The surface of Peptidase M15 covered by the binder comprised a largely nonpolar helical face, neighbouring strands rich in aromatic side chains, and loops bearing basic residues. A 69-residue minibinder laid two helices across this surface and paired one of its strands with a strand of the target. All structures and binding effects described here were computed rather than measured.

Target sequence: MPIEGKYFKAHELACKCCGKHGVTQDLVNRLDLLRELWGKPIVLSSAYRCRNHPEERHKDTVGRHVQGIAVDIKYTGGELIELIALAKSLGFKGFGIAKTFLHIDLRKQDRYSVWFYN

Starting binder sequence: MELSDEQREFFAELYRALREAAKKLGMSDEDADALATLFVEMGLEGNNIEFELSFGGGTFTAYFSIEEQ

The predicted pose of the binder on its target:
Amino acid sequence: MPIEGKYFKAHELACKCCGKHGVTQDLVNRLDLLRELWGKPIVLSSAYRCRNHPEERHKDTVGRHVQGIAVDIKYTGGELIELIALAKSLGFKGFGIAKTFLHIDLRKQDRYSVWFYN
Amino acid sequence: MELSDEQREFFAELYRALREAAKKLGMSDEDADALATLFVEMGLEGNNIEFELSFGGGTFTAYFSIEEQ
């Protein structure tokens, strides 16, 4: 059975290019907690990505979406700061900032990684 | 914890770079300030932080550690 959560169903977590499933249970458990703390719907623009995904197939390394430990969350306005703070409290270590989405991931490291998309 | 003058200058420059990056994404002054402050606080909390910043198509990574190397 594909992994899913209380608030995030299997189809929302599947690769958008092929429908394959690959998120970790740990990711989904922390996403459910994030949703509880946020208190309103969280919309994902991306979760699991297969190796053939358009954003992944050219890479020599395995991205965090391919590892099943990352999501891209749609946001508007000033929602970004609180989302980052909540995700930080839940153990997310990678934070990528785009104009319309926030990437978070559970990379295993002691430090935070922060970057901006063009 | 007390930061050296060099460490204080590093975080001041980091704050400015983060704020400018946020503004380039279209964030308001208030939101850019809040985001830059949050990331600096995260770096201080963890005793080190990795940043990857893009400037007109270029990228660099900055590392900082408060603990002994």

Each mutant was made from, and compared with, the running best, initially the starting binder. Residues numbered up to 69 refer to the binder, and higher numbers to the target.

## Mutant 1: A22S, F51R

Compared with the running best, the binder carrying A22S and F51R showed a loss of predicted affinity. F51, in the first strand, had rested against target V114, whereas R51 found no stable partner, suggesting that a charge suited this nonpolar spot poorly. Position 22 only grazed target F116 before and after.

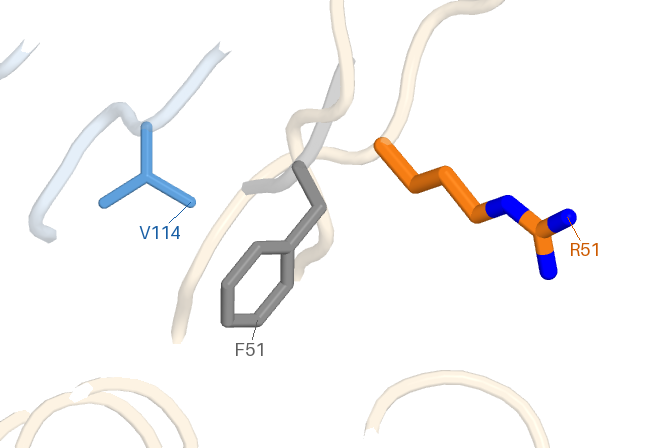
F51R beside target V114, with the old side chain in gray, the new one in orange and the target in blue. Only one of the repeated predictions is pictured each time, with dashes for its possible hydrogen bonds; only those that persist from model to model count as bonds in the text.

## Mutant 2: L25M, F51L

L25M with F51L had essentially no effect on predicted binding and was not retained. In the first helix, M25 kept the contacts with target I97, A98 and F116 and added K99, while L51 still met target V114. Both substitutions preserved hydrophobic character, which may explain why they were tolerated.

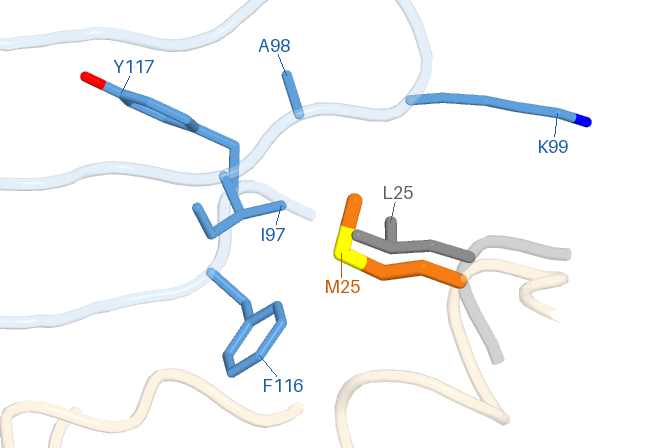
L25M with target I97, A98, K99, F116 and Y117.

## Mutant 3: N48S, F51L, E52R

The N48S/F51L/E52R mutant gained computed affinity and became the running best. R52 kept the backbone hydrogen bonding to target V114 and also lay against W115, whose aromatic ring is a plausible partner for arginine. L51 remained on target V114, while S48 largely withdrew from target R111 and binder E50 lost its salt bridge to that residue. The W115 contact may have helped, but no substitution was isolated.

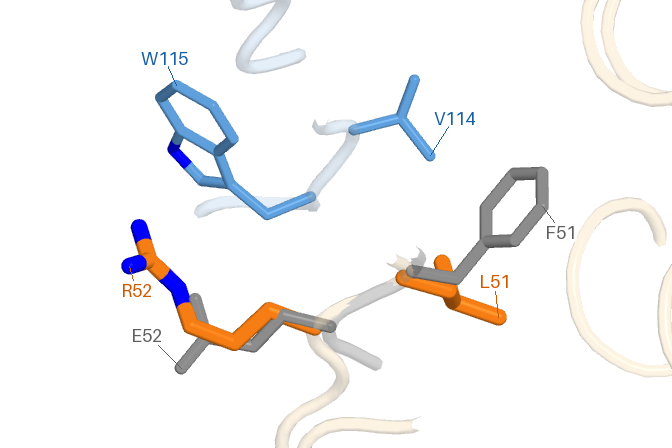
E52R and F51L with target V114 and W115.

## Mutant 4: L35M, E50G

Relative to the running best, the binder with L35M and E50G lost predicted affinity. In the second helix, L35 had spanned target L80, I81 and F116, but M35 reached only F116. G50 maintained the backbone pairing yet gave up the hydrogen bond and packing with target S113. Either loss could have mattered, as could the flexibility of glycine within a strand.

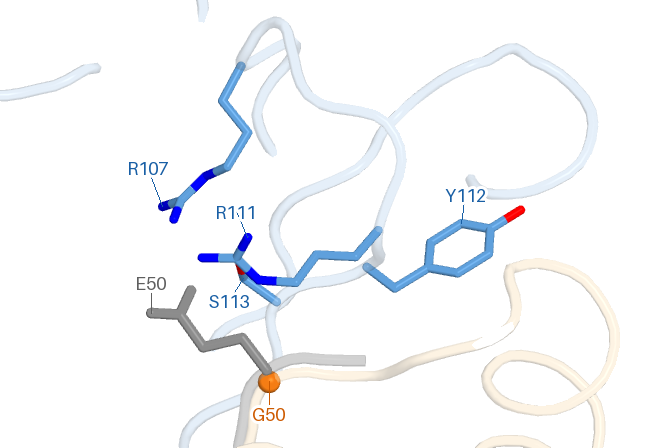
E50G with target R107, R111, Y112 and S113.

## Mutant 5: L25Y, L38E

L25Y with L38E greatly weakened modelled binding. Y25 added hydrogen bonds to the backbone of target I97, K99 and Y117, and E38 exchanged contact with target I84 for a salt bridge to K88. Binder A21 and A22 lost contact with target F116. The new polar bonds may not have repaid the cost of a bulky ring and of a charge against the nonpolar helical face.

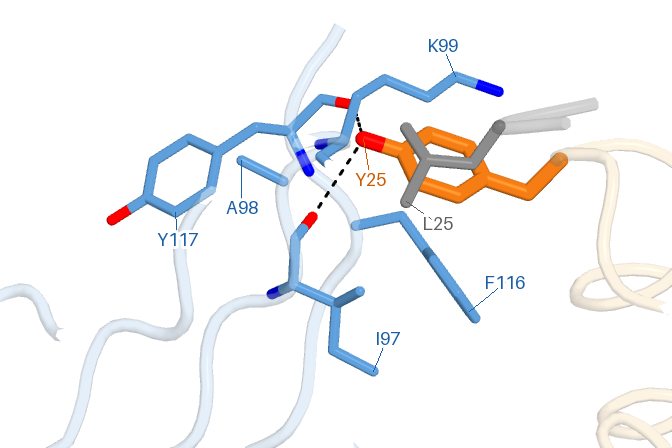
L25Y among target I97, A98, K99, F116 and Y117.

## Mutant 6: A22V, L25F, A34L

For the A22V/L25F/A34L mutant, computed affinity fell. F25 traded target I97 for F116, V22 lost its hold on F116, and L34 simply retained target I81. Binder L35 and F39 also shed contacts, so the larger side chains may together have disturbed the seating of the helices.

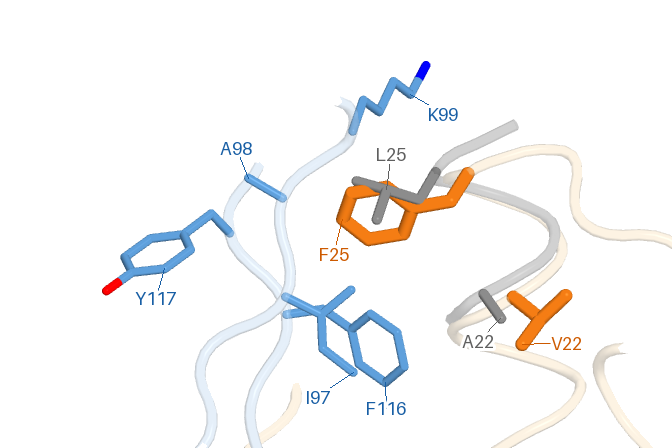
L25F and A22V with target I97, A98, K99, F116 and Y117.

## Mutant 7: F39Y, E50Q

Against the running best, the binder carrying F39Y and E50Q showed a large loss of predicted affinity. Y39 kept its hydrophobic neighbours, added target F116 and hydrogen-bonded to the backbone of target F95. Q50 retained its hydrogen bonds but no longer packed against target S113. These contacts did not explain so large a loss; burial of a hydroxyl or removal of the negative charge may have contributed.

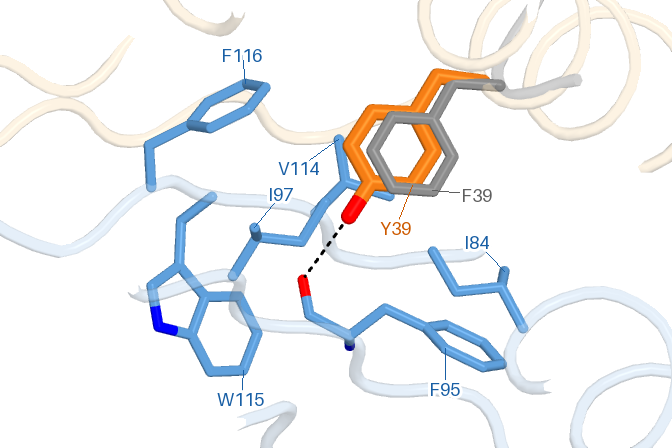
F39Y among target I84, F95, I97, V114, W115 and F116.

## Mutant 8: E6K, Y63L

E6K with Y63L improved predicted binding, and both were carried forward. Position 6 had no lasting contact with the target in either form, and L63, in the second strand, leaned on target R111 as the tyrosine had. The contacts left the gain unexplained.

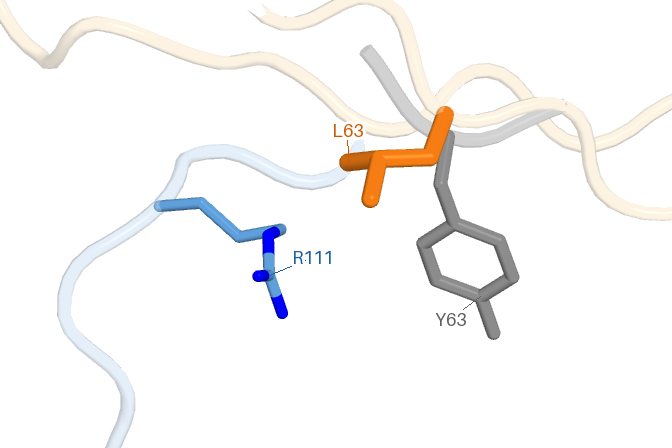
Y63L beside target R111.

## Mutant 9: N47G, S65D

The N47G/S65D mutant had about the same computed affinity as the running best and was not kept. Neither loop position engaged the target consistently before or after substitution, in keeping with the neutral result.

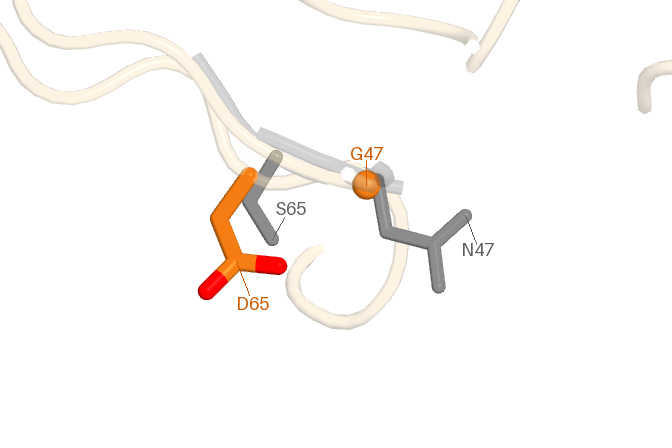
N47G and S65D, with no target residue near enough to be drawn.

## Mutant 10: L25I, S54V

Compared with the running best, the binder carrying L25I and S54V gained predicted affinity and replaced it. I25 kept target I97 and A98 and exchanged K99 for F116, while V54 lost a marginal contact with target N118. Nonpolar contacts elsewhere were both gained and lost. Isoleucine may have fitted the hydrophobic patch better, and valine generally favors strands, but their contributions were not separated.

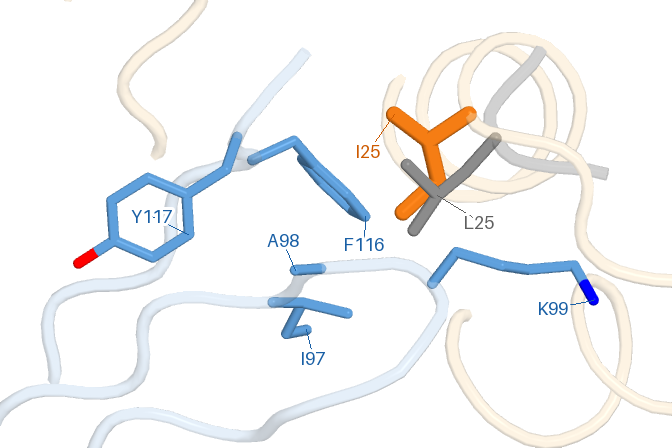
L25I with target I97, A98, K99, F116 and Y117.

## Mutant 11: E2N, L3F, E50M

Together, E2N, L3F and E50M sharply weakened modelled binding. Positions 2 and 3 stayed outside the interface. In the running best, E50 again formed a salt bridge with target R111, alongside its hydrogen bond to S113. M50 preserved packing and backbone pairing but lost both of those polar interactions, a plausible cause of the decline.

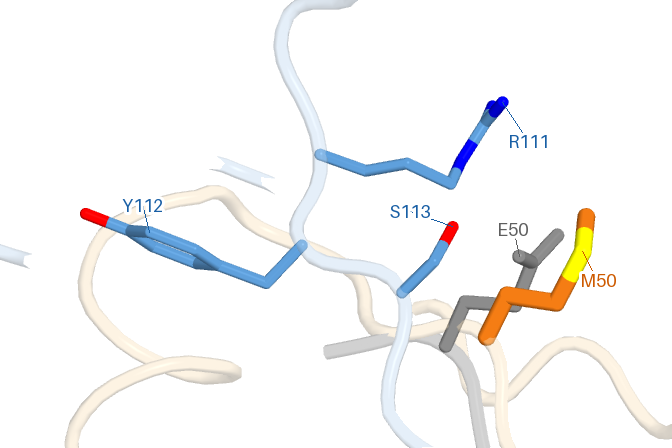
E50M with target R111, Y112 and S113.

## Mutant 12: E45F, I49R, L53A

For the E45F/I49R/L53A mutant, computed affinity dropped steeply. I49 had lain against target Y112, whereas R49 made no persistent contact. F45 lost a faint contact with target K88, and A53 only brushed target V114. Binder L18 also left target V114 and F116, suggesting that the hydrophobic packing was disturbed beyond the substituted sites.

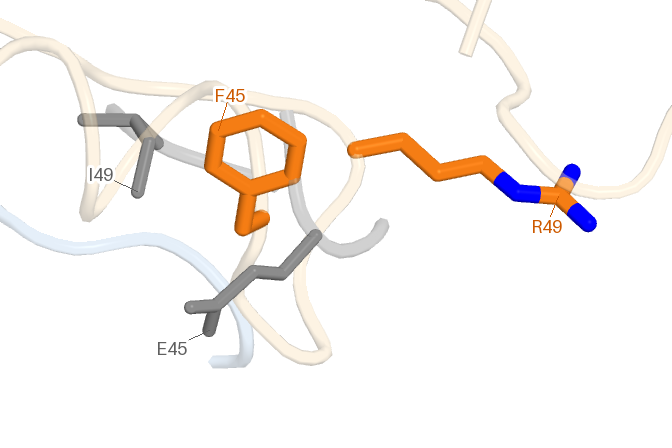
I49R and E45F, with the old binder overlaid on the new pose and no target residue near enough to be drawn.

## Mutant 13: F11M, M27L

Relative to the running best, the binder with F11M and M27L lost predicted affinity. Loop residue M27 had sat against target L80, but the shorter, branched leucine only skimmed Y75, L80, I97 and K99. Position 11 made no sustained target contact, so any effect of F11M was probably indirect.

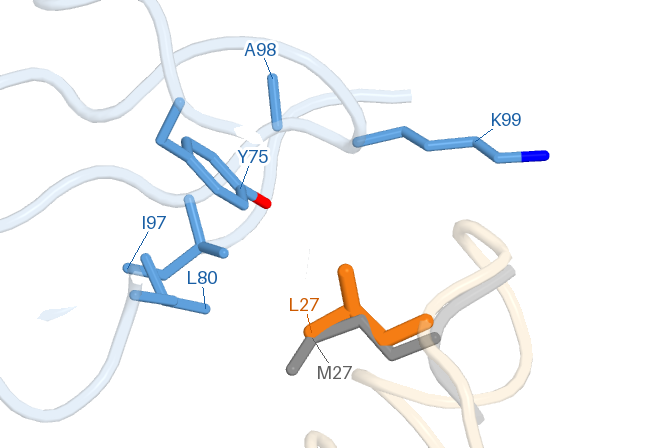
M27L with target Y75, L80, I97, A98 and K99.

## Mutant 14: M27L, E50M

M27L with E50M greatly weakened predicted binding. L27 again loosened the contact with target L80, and M50 lacked the salt bridge to target R111 and the hydrogen bond to S113. The loss exceeded that of mutant 13, which shared M27L, consistent with a substantial cost for replacing the glutamate.

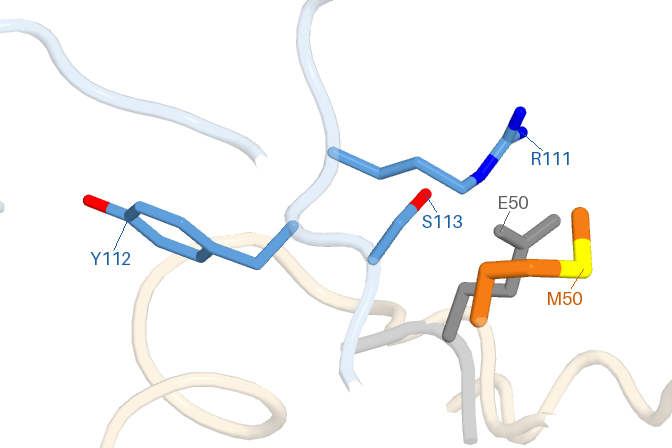
E50M beside target R111, Y112 and S113.

## Mutant 15: M27L, F39V, E50M

The M27L/F39V/E50M mutant showed a large loss of computed affinity. F39 had bridged target I84, F95 and V114, whereas the smaller valine reached only V114. L27 made only glancing contacts, and M50 lost target R111 altogether, along with the hydrogen bond to S113. Because M27L with E50M had already fared very poorly, the separate cost of F39V remained uncertain.

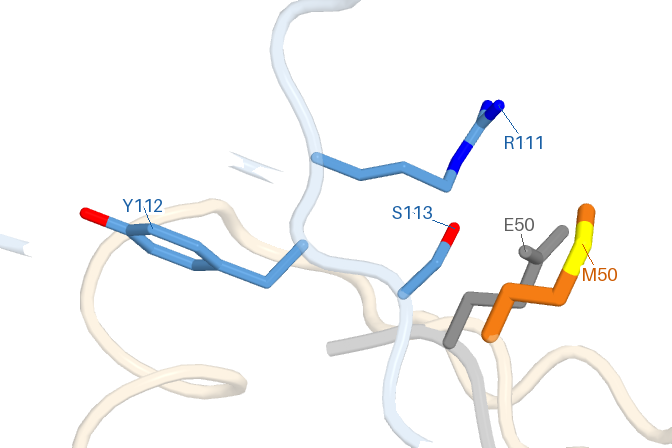
E50M shown with target R111, Y112 and S113.

## Mutant 16: F11M, G46A

Against the running best, the binder carrying F11M and G46A showed lower predicted affinity. A46 gained contact with target Y112, but binder N47 lost it, and S48 no longer rested on target R111. M11 remained outside the interface. The loop may have needed the flexibility of glycine, or F11M, shared with mutant 13, may have unsettled the binder's fold.

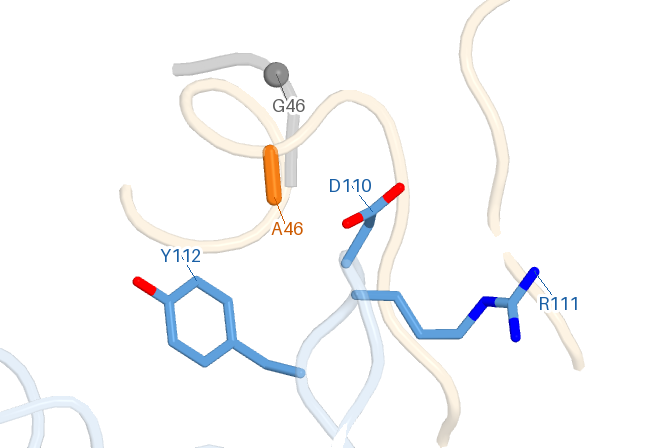
G46A with target D110, R111 and Y112, the old binder overlaid on the new pose.

## The resulting design and the target's preferences

Mutant 10 was the best design overall, with far stronger predicted binding than the starting binder and a confidently modelled interface. It carried E6K, L25I, N48S, F51L, E52R, S54V and Y63L.

Final binder sequence: MELSDKQREFFAELYRALREAAKKIGMSDEDADALATLFVEMGLEGNSIELRLVFGGGTFTALFSIEEQ

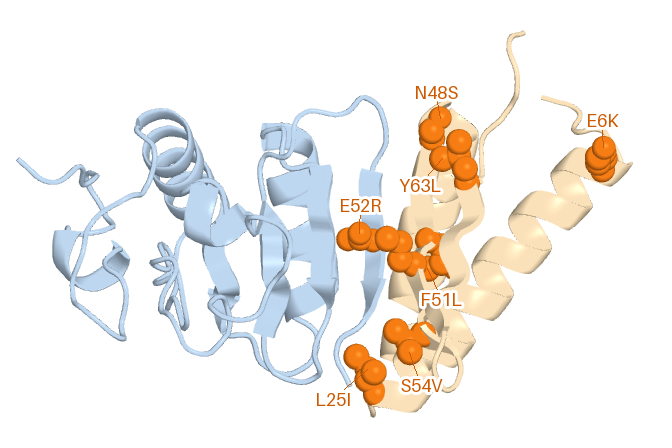
The whole final complex, with the target in pale blue, the binder in pale orange and side chains that differ from the start as orange spheres.

Because substitutions were made in groups, preferences at single positions remained inferences. The predictions favored a nonpolar helical face on the binder: L18, small A21 and A22, and aliphatic I25 around target F116; M27 on target L80; and A34, L35, L38 and F39 over target I81, I84, F95 and I97, with M42 beside K88 and Y112. They also favored a strand paired with target Y112 and V114, carrying hydrophobic residues at 49 and 51, arginine at 52 against target W115 and, most consistently, glutamate at 50 facing target R111 and S113.

The predictions disfavored combinations that replaced E50, introduced charge at binder positions 38, 49 or 51, placed an aromatic ring at 25, or altered F11, M27, L35 or F39. On this surface, they favored well-fitting hydrophobic side chains over added bulk or extra polar bonds within the nonpolar patch.